The binder covers a surface of ribosomal RNA small subunit methyltransferase G, from Actinomycetes, where arginine-rich helices lie beside loops bearing glycine and nonpolar residues.

Target sequence: MREVAELVFGERLPIAQRFADFLSGPGLDRGLMGPRELPRIWDRHLLNCAVLTELLPIGARVVDIGSGAGLPGLVLACRRPDLRVDLVESLQRRVDFLNEAVELLELGDSVRVVRGRAEDSAVVAEVGSAEWVTARAVAPLDRLVRWCLPLLDVGGSLLAMKGESADQELVEHRTVIKSLGGSAGRLVECGFGVITPPLRVVIIEREKFVRPKKGRVSR

The starting design is a helical minibinder of 65 residues: NPSGDTPEQIQEYYDFGLEYFDHGYYDEAYNQFWQLFAIAKEDGDKKLMEKFRAKMEESAEKAEQ

This is the structural model for those sequences.
Amino acid sequence: MREVAELVFGERLPIAQRFADFLSGPGLDRGLMGPRELPRIWDRHLLNCAVLTELLPIGARVVDIGSGAGLPGLVLACRRPDLRVDLVESLQRRVDFLNEAVELLELGDSVRVVRGRAEDSAVVAEVGSAEWVTARAVAPLDRLVRWCLPLLDVGGSLLAMKGESADQELVEHRTVIKSLGGSAGRLVECGFGVITPPLRVVIIEREKFVRPKKGRVSR
Amino acid sequence: NPSGDTPEQIQEYYDFGLEYFDHGYYDEAYNQFWQLFAIAKEDGDKKLMEKFRAKMEESAEKAEQ
Repeated sequence: MREVAELVFGERLPIAQRFADFLSGPGLDRGLMGPRELPRIWDRHLLNCAVLTELLPIGARVVDIGSGAGLPGLVLACRRPDLRVDLVESLQRRVDFLNEAVELLELGDSVRVVRGRAEDSAVVAEVGSAEWVTARAVAPLDRLVRWCLPLLDVGGSLLAMKGESADQELVEHRTVIKSLGGSAGRLVECGFGVITPPLRVVIIEREKFVRPKKGRVSR
Repeated sequence: NPSGDTPEQIQEYYDFGLEYFDHGYYDEAYNQFWQLFAIAKEDGDKKLMEKFRAKMEESAEKAEQ
């Protein structure tokens, strides 16, 4: 574990350690981390999220949707100080947690916390026209695409962290994803030979603008 | 509601978790119920906290099999 963390984070390991400590203490106390997540903080949360940076160009601007305790978005910023990361979260208590983490990690020059839902016009105005949107599997792929694609420019990509369900979700939701302006999608692996198992990432490109339907959109 | 999520949204998220669970995607189910537990805790809803914790624990147990 320590050797892999040193390999992945290098000189950024001290910042990653501070975030791990924040997750295991305040994160647990505030309910953002369950007790069963404590042994998994490094392999499931920090290392798993950090390898996503393999897909991000130098200096990329990234919008992290449903960031929660800062996953993957804060880990991306810990690993890659060149990134510009917007953490989008609707829950005030999670926003407060994220702002405290940003201050603790001294990431205020590269990370911004944006309160709201992805579909809110104010959020779209603030973080829209993005090249990269990230999300950890907080909802089925069709819901993630509905929330995330409107934030992308045409040619921008959603990077959705998924598990074993990824192949099935791509097939199952193909028609809906296309109707929302998304590509057919592809599944890639990150961290091959570094973490086990490698991170599975679904990549959906925004191919065209589609006007949102009138009515309520969940998260 | 302090979280800002409606009861309808919370139910939809719960149904996502059940769907993952029923299809054997126990890591995804766990993550879904974990986030629901956090929402219920922030809202101070003890009944929902226990409901979501039970599903969290069940999902983790299944993932170990």

All structures and binding effects described here are predicted by computation, and none is measured in a laboratory. Each variant is built on and compared with the template, the best design up to that point.

## Variant 1: position 27

With D to R at position 27, the complex is predicted to be more loosely bound. D27, in binder helix 2, lies at the fringe of target R40 and R44. An arginine here may be repelled by them, but the variant has no reliable pose to confirm this. The starting design remains the template.

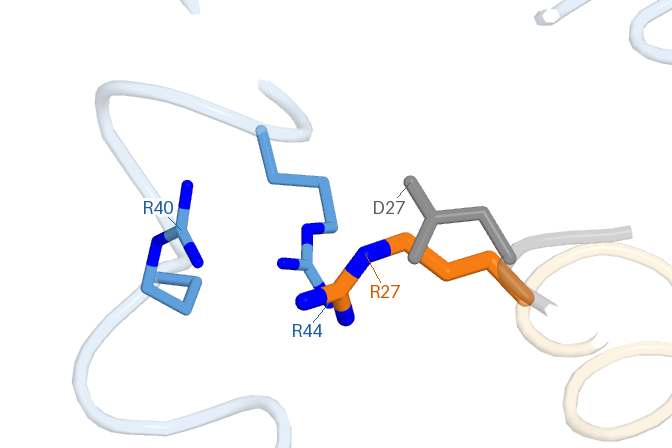
D to R at position 27, with the old side chain in gray, the new one in orange, and target R40 and R44 in blue. In every panel, a dashed line is a polar contact in that particular model; the text follows the consensus of the predictions, so the two can differ.

## Variant 2: positions 16 and 42

The variant with F to M at position 16 and E to L at position 42 is predicted to perform on par with the template. F16, in binder helix 1, rests on target A139 and R143, while E42, in helix 2, forms a salt bridge with target R93. The replacements cannot be placed reliably, and their effects cannot be separated. Neither is kept.

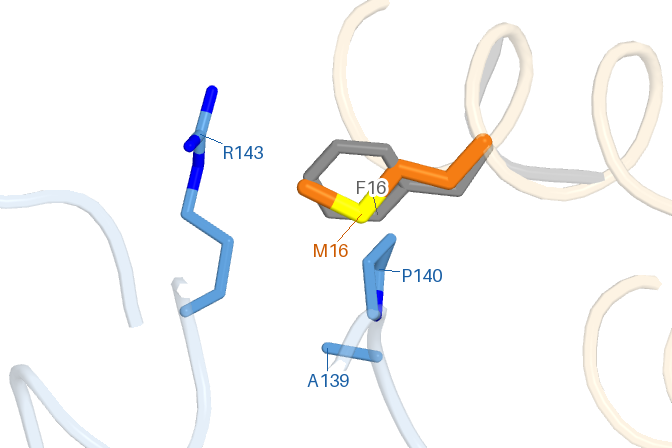
F to M at position 16, laid onto the template's pose near target A139, P140 and R143.

## Variant 3: position 3

The prediction for S to F at position 3 is probably no real difference in affinity. This binder loop serine has no steady target contact, and the variant's uncertain pose gives no evidence that the ring finds one. S3 stays.

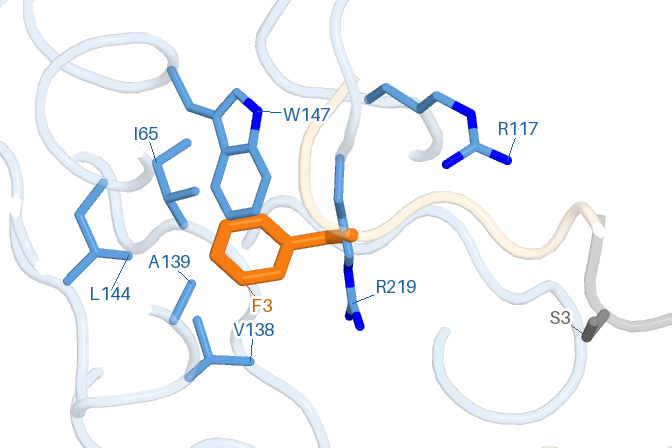
S to F at position 3, laid onto the template's pose, with target residues including R117, V138 and W147.

## Variant 4: position 12

Modelling E to G at position 12 suggests poorer binding. E12, in binder helix 1, hydrogen-bonds to target S218. Glycine has no side chain to make that bond and tends to destabilize helices, so either effect may contribute, although the new pose is unresolved. E12 is retained.

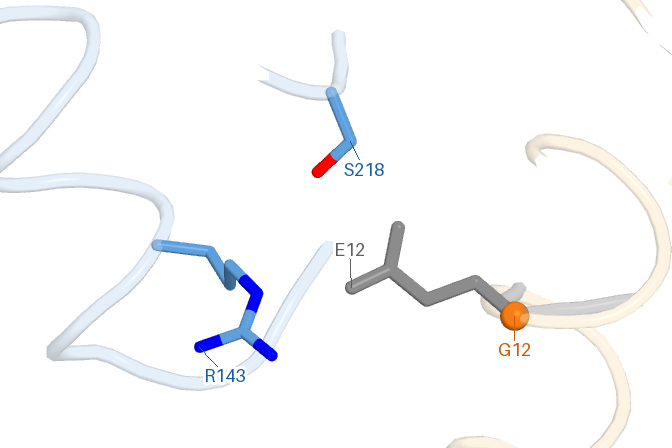
E to G at position 12, laid onto the template's pose, with target R143 and S218.

## Variant 5: positions 5 and 19

With D to V at position 5 and E to Y at position 19, the modelled complex seems more tightly bound. In the binder's opening loop, valine lies against target L91 just as aspartate does. In helix 1, E19 has no steady partner, whereas Y19 packs against target P140 and E172 and hydrogen-bonds to E172 and H173. The tyrosine's contacts offer a plausible explanation, but the pose also shifts and neither change is tested alone. This variant becomes the template.

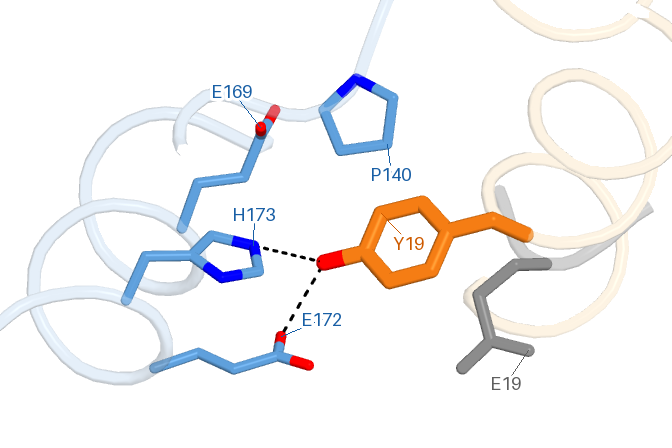
E to Y at position 19, with target P140, E169, E172 and H173.

## Variant 6: position 38

The variant with A to I at position 38 is expected to bind about as well as the template. In binder helix 2, alanine only grazes target G31, while isoleucine packs against it. Elsewhere, binder Y20 trades a hydrogen bond to target K162 for one to the A137 backbone, binder E28 gains a salt bridge with target R44, and binder Y19 loses its bond to target E172. These effects may cancel. The template is unchanged.

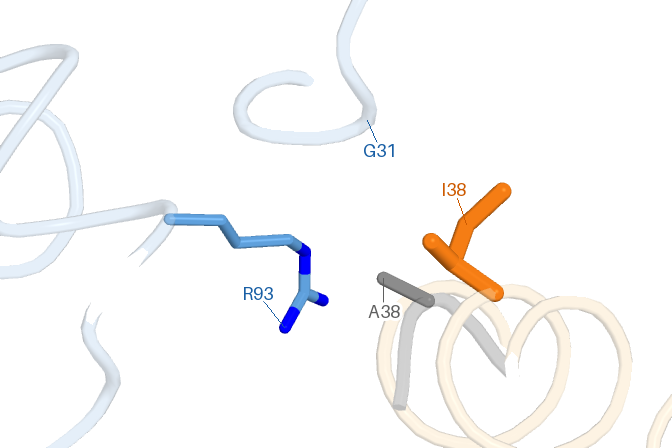
A to I at position 38, with target G31 and R93.

## Variant 7: position 39

The prediction for I to K at position 39 is probably a large loss in affinity. I39, in binder helix 2, only brushes target L91, too little to explain the result, and the variant has no dependable pose. Lysine may disturb the binder's own packing or bring positive charge too near target R94. I39 stays.

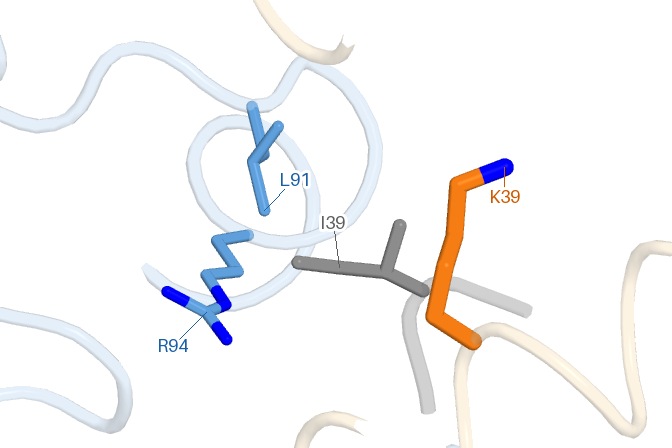
I to K at position 39, with target L91 and R94.

## Variant 8: position 32

Modelling Q to S at position 32 suggests unchanged binding. Either side chain, in binder helix 2, makes only glancing contact with target V138, so little appears to depend on it. A salt bridge between binder D27 and target R44 disappears without evident cost. The change is not kept.

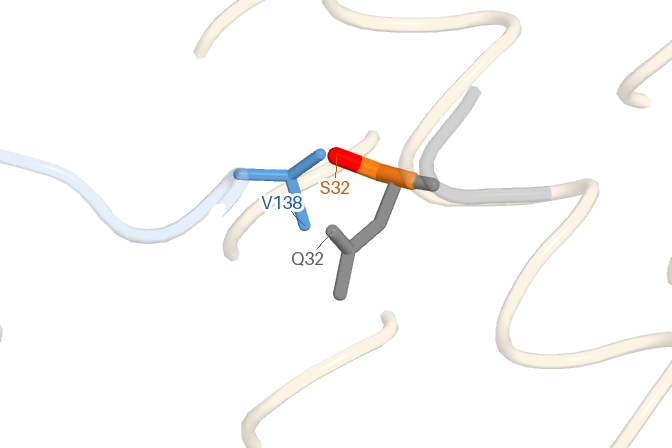
Q to S at position 32, with target V138.

## Variant 9: positions 9 and 60

With Q to E at position 9 and A to D at position 60, the computed complex seems just as tightly bound. In binder helix 1, E9 turns a marginal contact with target R117 into a salt bridge. In helix 3, D60 keeps alanine's packing against target R36 and adds a salt bridge to it. Binder V5, however, loses contact with target L91. Exposed ion pairs often barely repay the cost of shedding water, which may apply here. Neither change is carried forward.

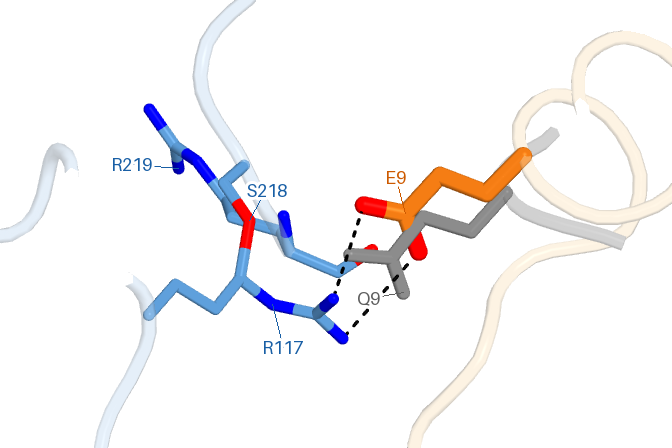
Q to E at position 9, with target R117, S218 and R219.

## Variant 10: position 27

The variant with D to K at position 27 is predicted to match the template. In the current pose, binder D27 forms salt bridges with target R36, R40 and R44. Lysine gives these up and scarcely reaches R44, while binder Y13 gains a hydrogen bond to target R117. Charge reversal alone therefore cannot account for variant 1, and the particular side chain or the pose may matter. D27 stays.

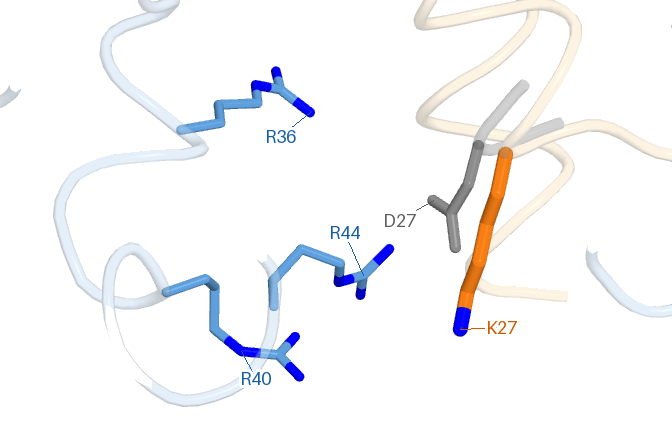
D to K at position 27, with target R36, R40 and R44.

## Variant 11: position 16

F to Y at position 16 probably makes no real difference to predicted affinity. Both rings meet target A139 and W147, but tyrosine lacks phenylalanine's contacts with P140 and R143. Binder Y19 and Y20 lose hydrogen bonds to target E172 and K162, respectively, while binder Y13 settles against target L91, perhaps compensating. F16 is retained.

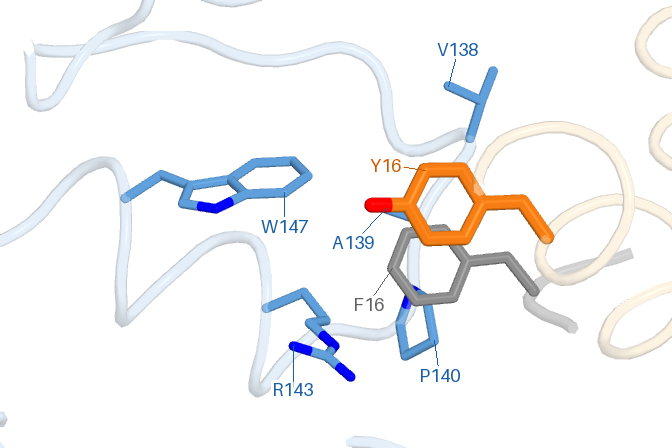
F to Y at position 16, with target A139, P140, R143 and W147.

## Variant 12: position 20

Modelling Y to W at position 20 suggests unchanged binding. Y20, in binder helix 1, lies against target A139 and P140 and hydrogen-bonds to K162, E169 and the A139 backbone. Tryptophan keeps only the packing against A139. A new salt bridge from binder E12 to target R117 and contact between binder Y13 and target L91 may offset the losses. The template stands.

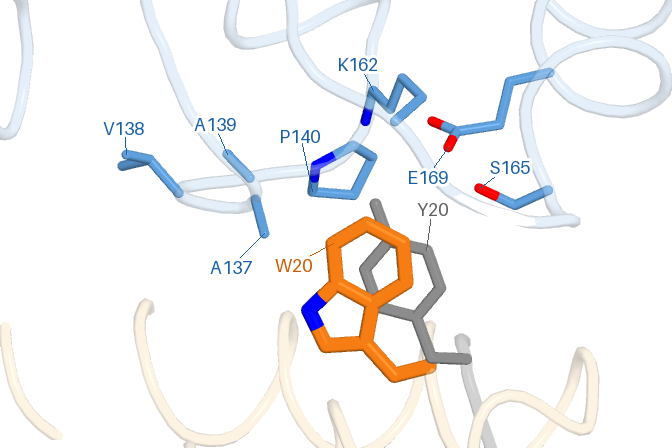
Y to W at position 20, with target A139, P140, K162 and E169.

## Variant 13: position 20

With Y to I at position 20, the complex is predicted to be far more tightly bound. Isoleucine also keeps only the packing against target A139, and the pose shifts. Binder E12 pairs with target R117, binder Y13 meets target L91, and binder Y19 hydrogen-bonds to target R143 instead of E172. Binder F16 loses contact with target P140 and R143.

Tryptophan yields the same E12 and Y13 contacts without benefit, so these alone do not explain the gain. The smaller side chain may let the binder seat more favorably. This variant becomes the template.

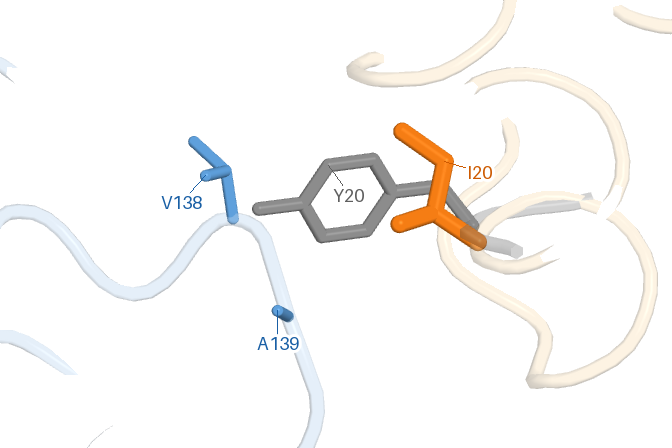
Y to I at position 20, with the old binder laid onto the new pose beside target V138 and A139.

## Variant 14: position 38

The variant with A to I at position 38 is predicted to outperform the current template. Isoleucine packs against target R30 and G31, which alanine hardly reaches, although binder Y19 loses its hydrogen bond to target R143. The same change is neutral in variant 6, where it lacks the R30 contact, so the shifted pose may give the larger side chain more surface to cover. I38 joins the template.

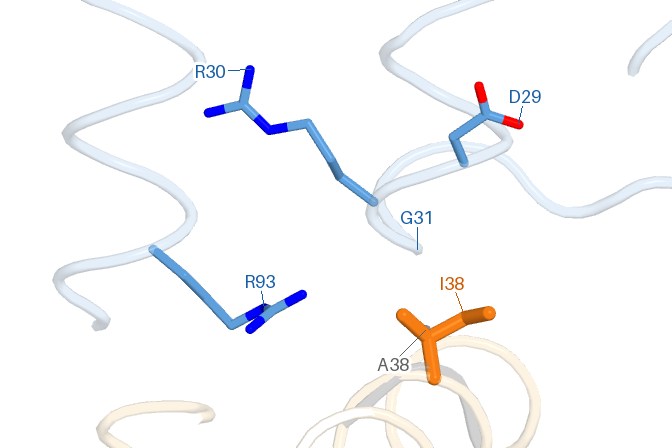
A to I at position 38, with target D29, R30, G31 and R93.

## Variant 15: position 13

The prediction for Y to M at position 13 is probably a gain in affinity. Both side chains, in binder helix 1, rest on target L91, but flexible methionine may fit it more easily. The binder also gains a backbone hydrogen bond from S3 to target R93 and packing between D27 and target R44. M13 is kept.

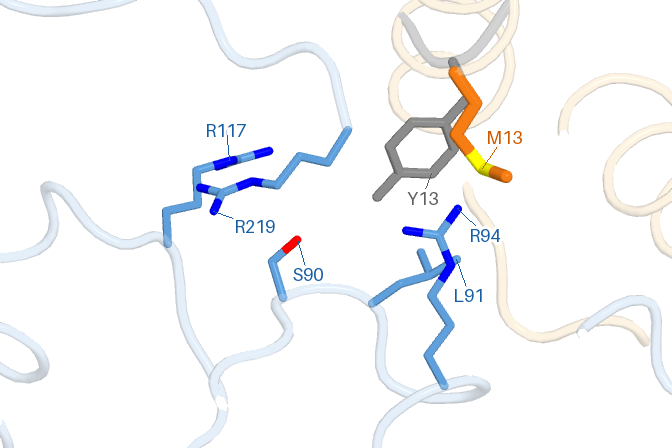
Y to M at position 13, with target S90, L91, R94 and R117.

## What the target wants from a binder

Variant 15 is the best design overall and is predicted to bind far better than the start. It carries V5, M13, Y19, I20 and I38.

Final sequence: NPSGVTPEQIQEMYDFGLYIFDHGYYDEAYNQFWQLFIIAKEDGDKKLMEKFRAKMEESAEKAEQ

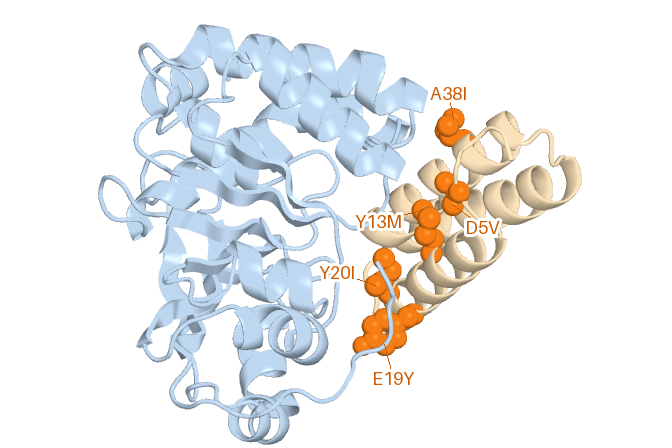
The final complex, with the target in pale blue, the binder in pale orange, and side chains that differ from the start as orange spheres.

The predictions favor nonpolar side chains fitted to the target's loops and adjoining helices. On binder helix 1, this means methionine at 13 against target L91, an aromatic ring at 16 against A139 and W147, and compact isoleucine at 20 against A139. Tyrosine at 19, favored together with valine at 5, covers target P140 and R143. On helix 2, isoleucine at 38 suits target R30 and G31, given isoleucine at 20. Binder Y25 on target V138 to P140, and binder W34 on target L28, G31, G34 and P35, also make broad contact, though neither is varied.

Acidic residues complete the modelled interface: binder E12 pairs with target R117, D27 and E28 with R44, E42 with R93, and E64 with R36. Extra salt bridges from positions 9 and 60 together bring no predicted benefit. The predictions argue against glycine at 12, a bulky aromatic at 20, arginine at 27 in the starting design, and especially lysine in place of isoleucine at 39.